Our starting design is a 73-residue minibinder, modelled with its first helix lying against a thioredoxin-dependent peroxiredoxin from Methylacidiphilum. Every structure and binding outcome here is a computer prediction, not a measurement.

The target: MKKNKRIGLEVGSPIPDVWAFDPEGNPMSVRELCSKGLVLLYFFPKANTPGCTIQACNLRDHLADLQKANVQVIGISRDKPSVQKKFIQNNRLNFMLLCDPSGEVCKEFAIPRFFGMPKRLSFLIKDGKVLWRDCHPNIWNTAAEVLEAIKASNFWPKD

The starting binder: GLLMTSDDAMIIYYYFLGQAMRVKAAAEQGDKEAQALYKMYSKLAKIFKKLHQFLAKEDRKYAKKHGLPPPKN

Predicted starting complex, target first:
């Protein structure tokens, strides 16, 4: 797997007991969302910006391949629910987006922040533990990088 | 203007709501400290939700008075 600068919650760590919010403002347990199966949890700086849109659309366009690999995709930023809802609508996004307006999820995942916005950082989580992380995801090719990591880690679905 | 913006109040609302949710399971299991924290965080979340609604309403009044477009949420 690609190794980058050591930042964020370390590989092997359990998922912290912290809560985010869906685009309707409902509380969502991050621990429970990541508790079963294989989850890509990716942090992005700010909805409706060019880089974040490119990355989200890459994941949208390749979601079927990720689902065949049994990966649930969850994106998270500090945007408030109404902004995240518009981001989904504007780009016809087809996976879960969460909101962390207070920054508590970013804090518990040790995500560096620049002007309050989280650094772009991805976690592949298996059964509630960090399996892999990418501190420099390619916004044009995030889905393929994740699939490559899964193949290298022998978590590719057998049946 | 005001010491706190509508967005500031919204952020604090989500902070306290998240803290309430974090202790909710222990409170339901009878942990007395968690029960007290849950009640406190839930009360604070409600206060800041109401403050957000008030400040958002004041922002709309200000925009209308000065011929500005209405603020978002």
């Amino acid at each position: 797997m690609k190794k980058n600068k050591r930042i964020g919650l370390e590989v092997g760590s359990p998922i912290p007991d912290v809560w985010a919010f869906d685009p309707e403002g409902n509380p969502m347990s991050v621990r429970e969302l990541c508790s079963k199966g294989l989850v890509l949890l990716y942090f992005f700086p700010k909805a409706n910006t060019p880089g974040c849109t490119i990355q989200a659309c890459n994941l949208r366009d390749h979601l079927a391949d990720l689902q065949k690999a049994n990966v649930q995709v969850i994106g998270i930023s500090r945007d408030k629910p109404s902004v995240q809802k518009k981001f989904i609508q504007n780009n016809r996004l087809n996976f879960m987006l969460l909101c962390d307006p207070s920054g508590e999820v970013c804090k518990e995942f040790a995500i560096p922040r620049f002007f309050g916005m989280p650094k772009r950082l991805s976690f592949l989580i298996k059964d509630g533990k960090v399996l892999w992380r990418d501190c420099h995801p390619n916004i044009w090719n995030t889905a393929a990088e994740v699939l490559e990591a899964i193949k290298a880690s022998n978590f590719w679905p057998k049946d | 203007g005001l010491l706190m913006t509508s967005d500031d109040a919204m952020i604090i609302y989500y902070y306290f709501l998240g803290q309430a949710m974090r202790v909710k399971a222990a409170a339901e299991q009878g942990d007395k400290e968690a029960q007290a924290l849950y009640k406190m965080y839930s009360k604070l979340a409600k206060i800041f939700k109401k403050l957000h609604q008030f400040l958002a309403k004041e922002d709309r009044k200000y925009a209308k008075k000065h011929g500005l477009p209405p603020p978002k949420n």

Let's walk along that helix. The binder's Met10, Ile11, Tyr14 and Tyr15 cover a patch around the target's Pro101 and Ser102. Further on, its Leu17 and Met21 rest on target strands, and its Arg22 reaches two acidic side chains. We compare each variant with the reference, the best design so far.

## Tyrosine 15 to methionine

With tyrosine 15 changed to methionine, the binder is predicted to bind far less tightly. The tyrosine lies against the target's Ser102 and Glu104, and without it the binder finds no reliable placement. A flexible chain may be a poor substitute for that broad ring.

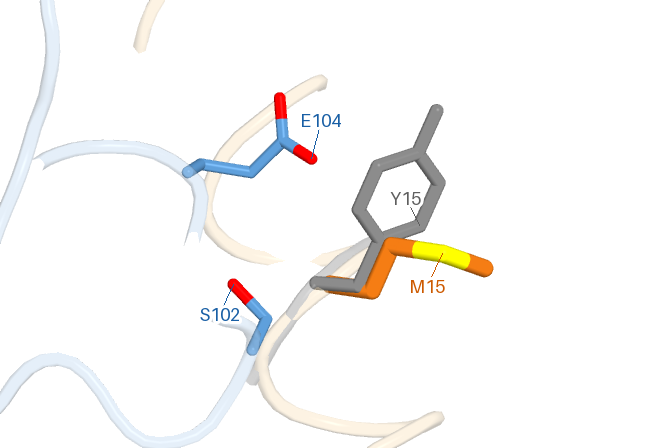
Tyrosine 15 (gray) to methionine (orange), overlaid on the reference pose, with target Ser102 and Glu104 in blue. Dashes in these pictures mark polar contacts in a single prediction; the text counts only contacts that most of the models share.

## Leucine 17 to tyrosine

Leucine 17 to tyrosine is computed to be a strongly affinity-reducing change. Leucine makes a nonpolar contact with the target's Phe21. The variant's position is uncertain, but a larger ring with a polar tip may not fit there.

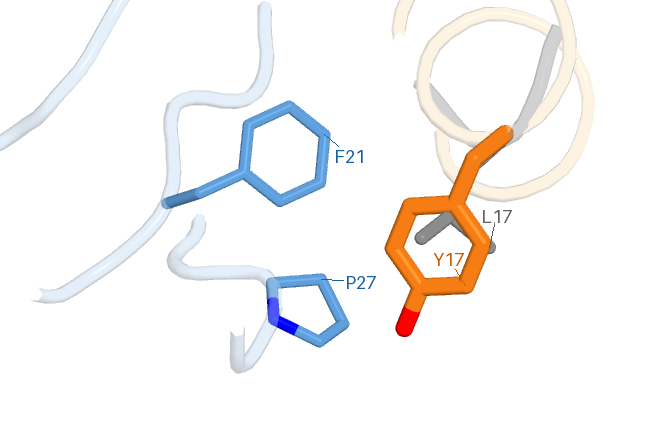
Leucine 17 to tyrosine, overlaid on the reference pose, with target Phe21 and Pro27.

## Methionine 21 to leucine

The binder with methionine 21 changed to leucine is expected to bind far less avidly than the reference. Methionine nestles against the target's Trp19 and Pro27, while leucine yields no convincing complex. Both are hydrophobic, so reach and flexibility probably matter.

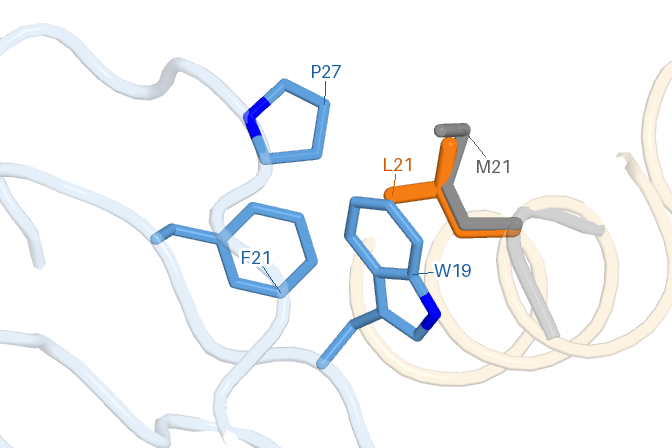
Methionine 21 to leucine, overlaid on the reference pose, with target Trp19, Phe21 and Pro27.

## Arginine 22 to glutamine

With arginine 22 changed to glutamine, modelled binding is much weaker. Arginine leans on the target's Asp17, hydrogen-bonds to its backbone and forms a salt bridge with target Glu108. Shorter, neutral glutamine cannot supply that charge pairing, and no clear binding mode emerges.

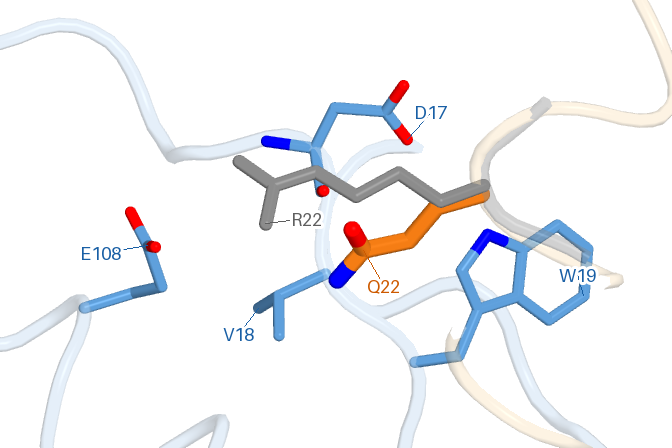
Arginine 22 to glutamine, overlaid on the reference pose, with target Asp17 and Glu108.

## Methionine 10 to arginine

Methionine 10 to arginine sharply reduces predicted affinity. Methionine sits against the target's Lys80 and Pro101. The variant has no dependable placement, perhaps because it brings a positive charge next to that lysine.

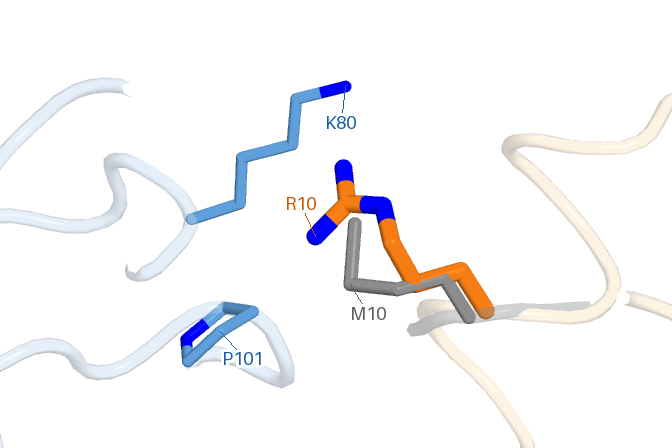
Methionine 10 to arginine, overlaid on the reference pose, with target Lys80 and Pro101.

## Tyrosine 14 to valine

We expect the binder with tyrosine 14 changed to valine to bind much less avidly. This tyrosine spans the target's Phe21, Pro81 and Pro101, and with valine the complex is poorly defined. Valine is probably too short to span them, and it is also less at home in a helix.

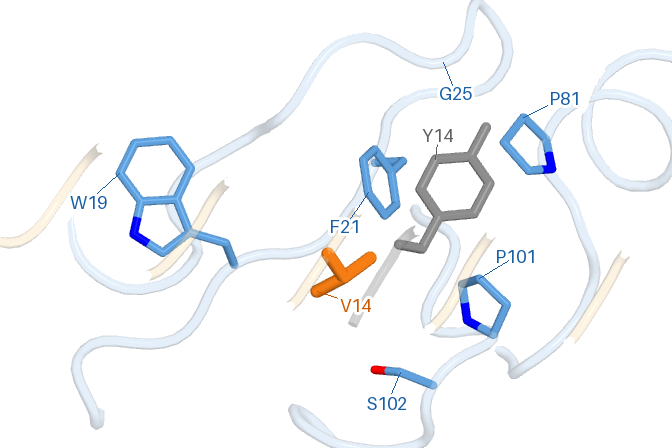
Tyrosine 14 to valine, with target residues including Phe21, Pro81 and Pro101.

## Glutamine 19 to asparagine

With glutamine 19 changed to asparagine, the binder is predicted to hold on far less tightly. Glutamine only grazes the target's Glu104, so the contacts don't explain why the variant lacks a reliable fit. Asparagine's weaker taste for helices is one possibility.

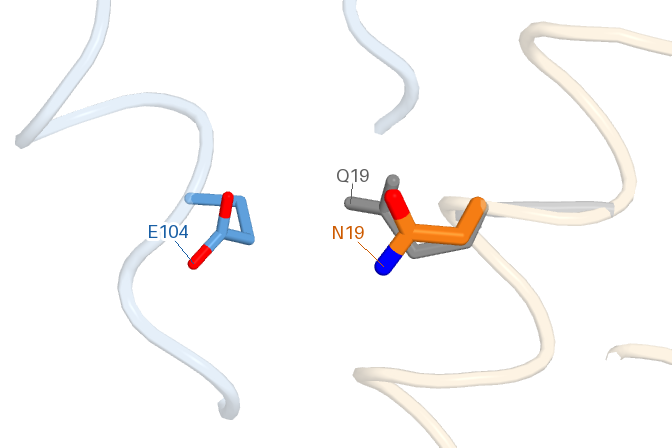
Glutamine 19 to asparagine, overlaid on the reference pose, with target Glu104.

## Arginine 22 to lysine

Arginine 22 to lysine is modelled as a strongly affinity-reducing change. The charge survives, yet no trustworthy arrangement does. Engaging the target's Asp17 and Glu108 together may take arginine's longer reach and its flat head of hydrogen-bond donors.

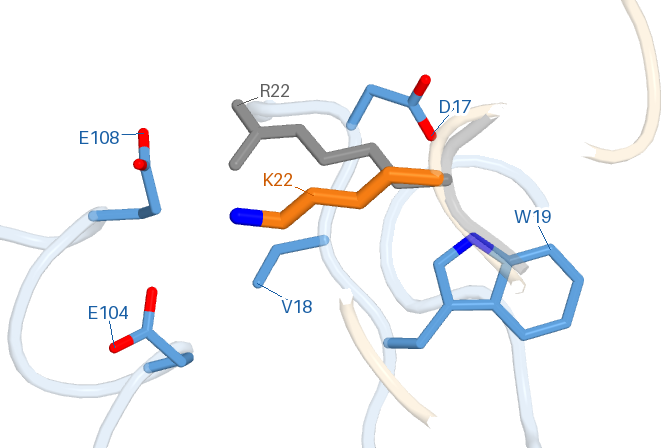
Arginine 22 to lysine, overlaid on the reference pose, with target Asp17, Glu104 and Glu108.

## Aspartate 7 to tyrosine

The binder with aspartate 7 changed to tyrosine is expected to bind far less avidly. Early in the helix, aspartate just brushes the target's Lys80, and the variant cannot be placed with confidence. Losing the negative charge or adding bulk could be responsible.

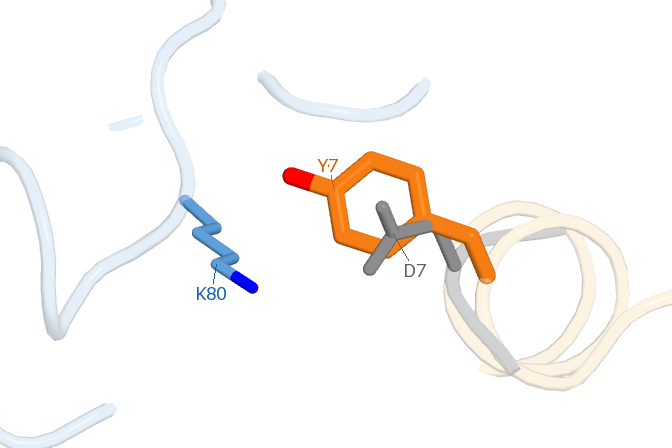
Aspartate 7 to tyrosine, overlaid on the reference pose, with target Lys80.

## Glutamine 19 to lysine

With glutamine 19 changed to lysine, the binder is predicted to bind more tightly. Like glutamine, lysine only skims the target's Glu104, so no new contact explains the gain, though opposite charges may attract across the gap. This variant replaces the starting design as our reference.

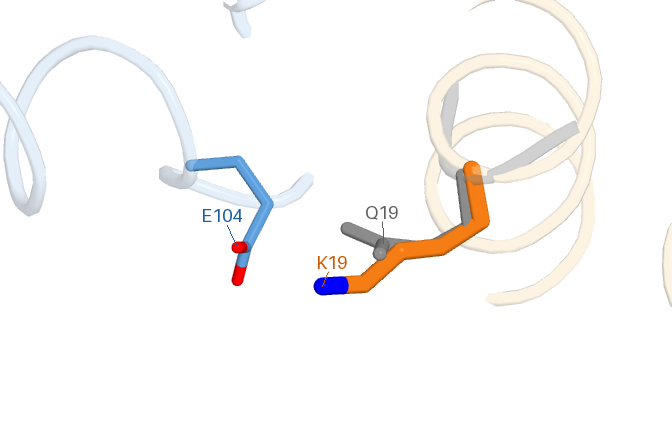
Glutamine 19 to lysine, with target Glu104.

## Tyrosine 14 to phenylalanine

Tyrosine 14 to phenylalanine greatly lowers computed affinity. We keep the ring that meets the target's Phe21, Pro81 and Pro101, yet the binding mode becomes uncertain. The hydroxyl seems to matter, although the contacts don't show why.

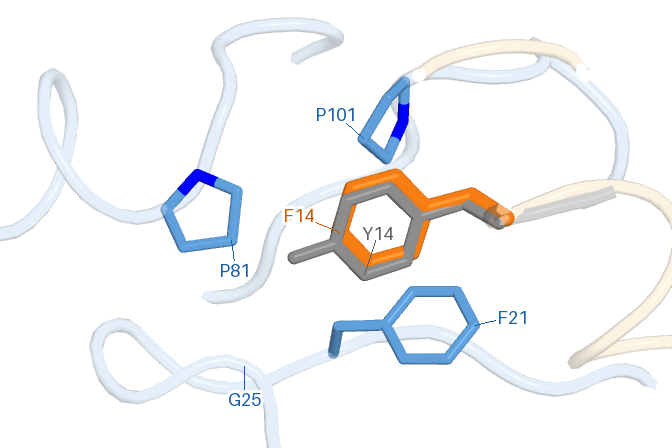
Tyrosine 14 to phenylalanine, overlaid on the reference pose, with target Phe21, Gly25, Pro81 and Pro101.

## Methionine 10 to tyrosine

The binder with methionine 10 changed to tyrosine is expected to bind less avidly than the reference. Tyrosine keeps the contact with the target's Lys80 but loses the one with Pro101. A rigid ring probably cannot adapt to both as methionine does.

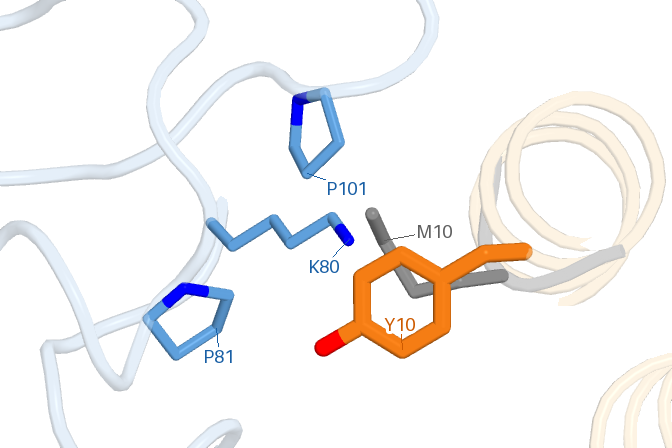
Methionine 10 to tyrosine, with target Lys80, Pro81 and Pro101.

## Lysine 72 to aspartate

With lysine 72 changed to aspartate, modelled binding is tighter. We are now in the binder's tail loop, where lysine has no lasting contact with the target. Aspartate makes a backbone hydrogen bond to the target's Lys80 and a salt bridge with its Lys86, so reversing the charge seems to suit this positive patch. The new reference carries both Lys19 and Asp72.

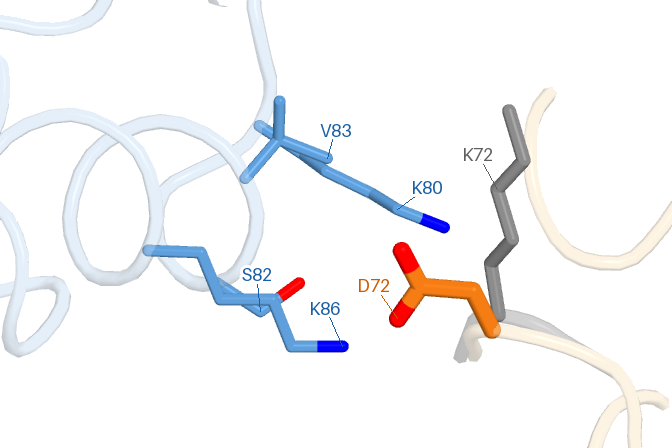
Lysine 72 to aspartate, with target Lys80, Ser82, Val83 and Lys86.

## Tyrosine 14 to serine

Tyrosine 14 to serine is predicted to be a strongly affinity-reducing change. Serine offers a hydroxyl but no ring to cover the target's Phe21, Pro81 and Pro101, and no credible complex results. Taken with valine and phenylalanine, this suggests the site needs the whole tyrosine.

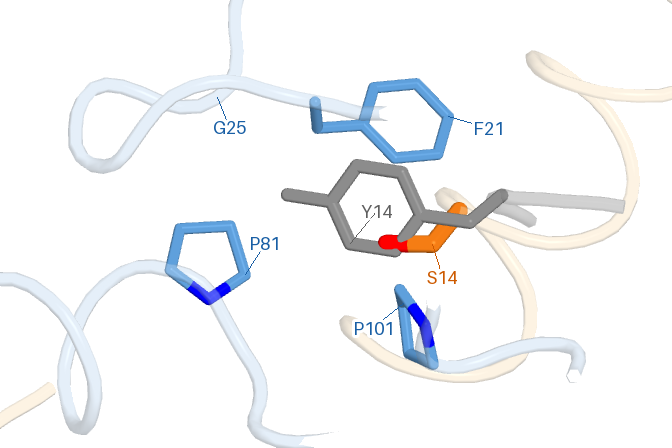
Tyrosine 14 to serine, with target Phe21, Gly25, Pro81 and Pro101.

## Arginine 22 to histidine

We expect the binder with arginine 22 changed to histidine to bind far less avidly. In the current reference, arginine forms salt bridges with the target's Asp17 and Glu108. Histidine still touches Asp17 and hydrogen-bonds to its backbone, but both bridges vanish, probably because it is shorter and mostly uncharged.

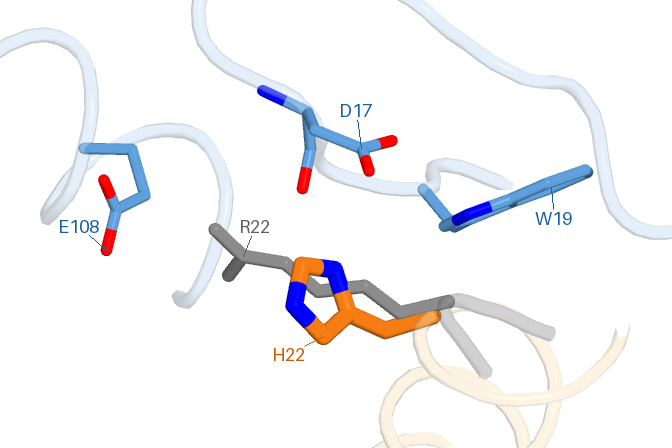
Arginine 22 to histidine, with target Asp17, Trp19 and Glu108.

## Isoleucine 11 to methionine

With isoleucine 11 changed to methionine, the binder is computed to bind less tightly. Isoleucine touches the target's Pro101 and Ser102, while methionine keeps only Ser102. The binder's neighbouring Met10 also loses Pro101, which suggests that the branched side chain helps seat this turn of the helix.

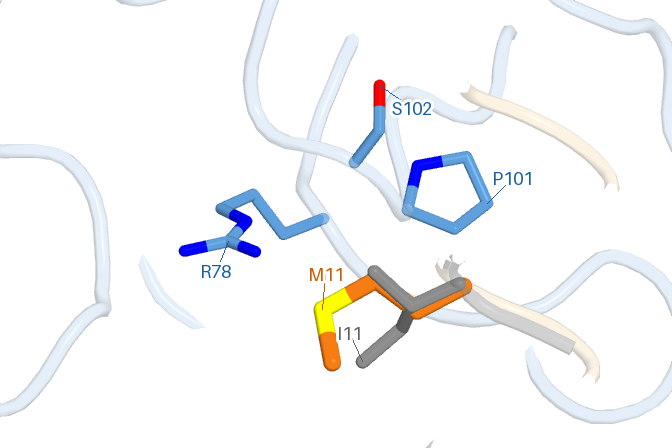
Isoleucine 11 to methionine, with target Arg78, Pro101 and Ser102.

## Lysine 19 to arginine

Lysine 19 to arginine is predicted to be roughly affinity-neutral. Arginine turns a glancing contact with the target's Glu104 into a salt bridge. However, it nears the target's positive Lys107, and the binder's Arg22 loses its bridge to target Asp17. These effects may cancel, and we keep lysine.

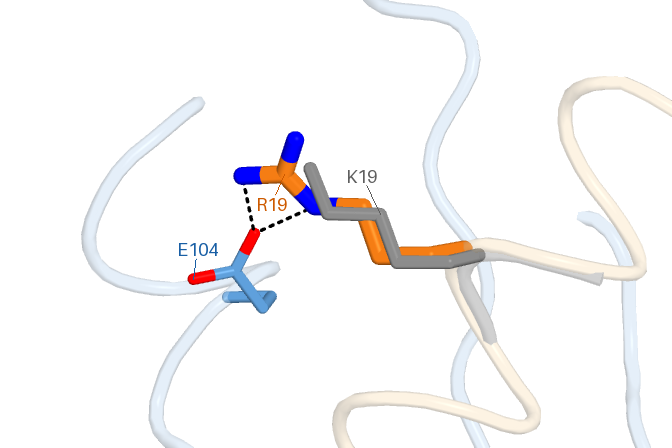
Lysine 19 to arginine, with target Glu104.

## Asparagine 73 to arginine

The binder with asparagine 73 changed to arginine is expected to bind less avidly than the reference. At the tip of the tail, asparagine hardly meets the target's Lys80, whereas arginine makes a backbone hydrogen bond to target Ser82. These contacts leave the decline unexplained.

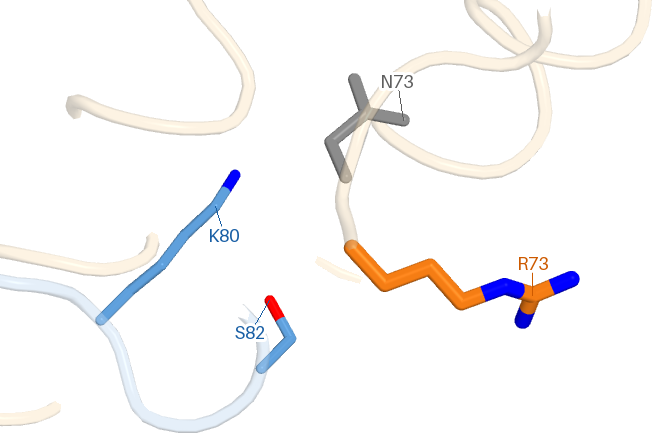
Asparagine 73 to arginine, with target Lys80 and Ser82.

## What this target wants

The best design overall combines glutamine 19 to lysine with lysine 72 to aspartate. Its interface is confidently modelled, and its predicted binding is far better than the start's.

Its sequence: GLLMTSDDAMIIYYYFLGKAMRVKAAAEQGDKEAQALYKMYSKLAKIFKKLHQFLAKEDRKYAKKHGLPPPDN

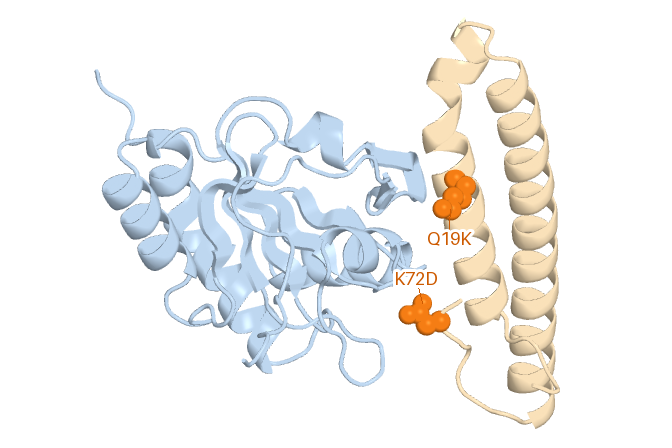
The final complex, with the target pale blue, the binder pale orange, and binder Lys19 and Asp72 as orange spheres.

The predictions favor a helix with closely fitted side chains. They want flexible methionine at 10 and branched isoleucine at 11 against the target's Pro101, tyrosine at 14 across its Phe21 and prolines, and tyrosine at 15 over its Ser102 and Glu104. Leucine at 17 and methionine at 21 cover the aromatic residues of the target's strands.

Around that core, they favor complementary charges. The binder's Arg22 pairs with target Asp17 and Glu108, and lysine or arginine at 19 sits by target Glu104. In the final complex, the binder's Asp7 and Asp72 form salt bridges with target Lys80 and Lys86, respectively.

They disfavor asparagine at 19, positive side chains near those two target lysines, and even conservative-looking replacements at binder positions 11, 14, 21 and 22.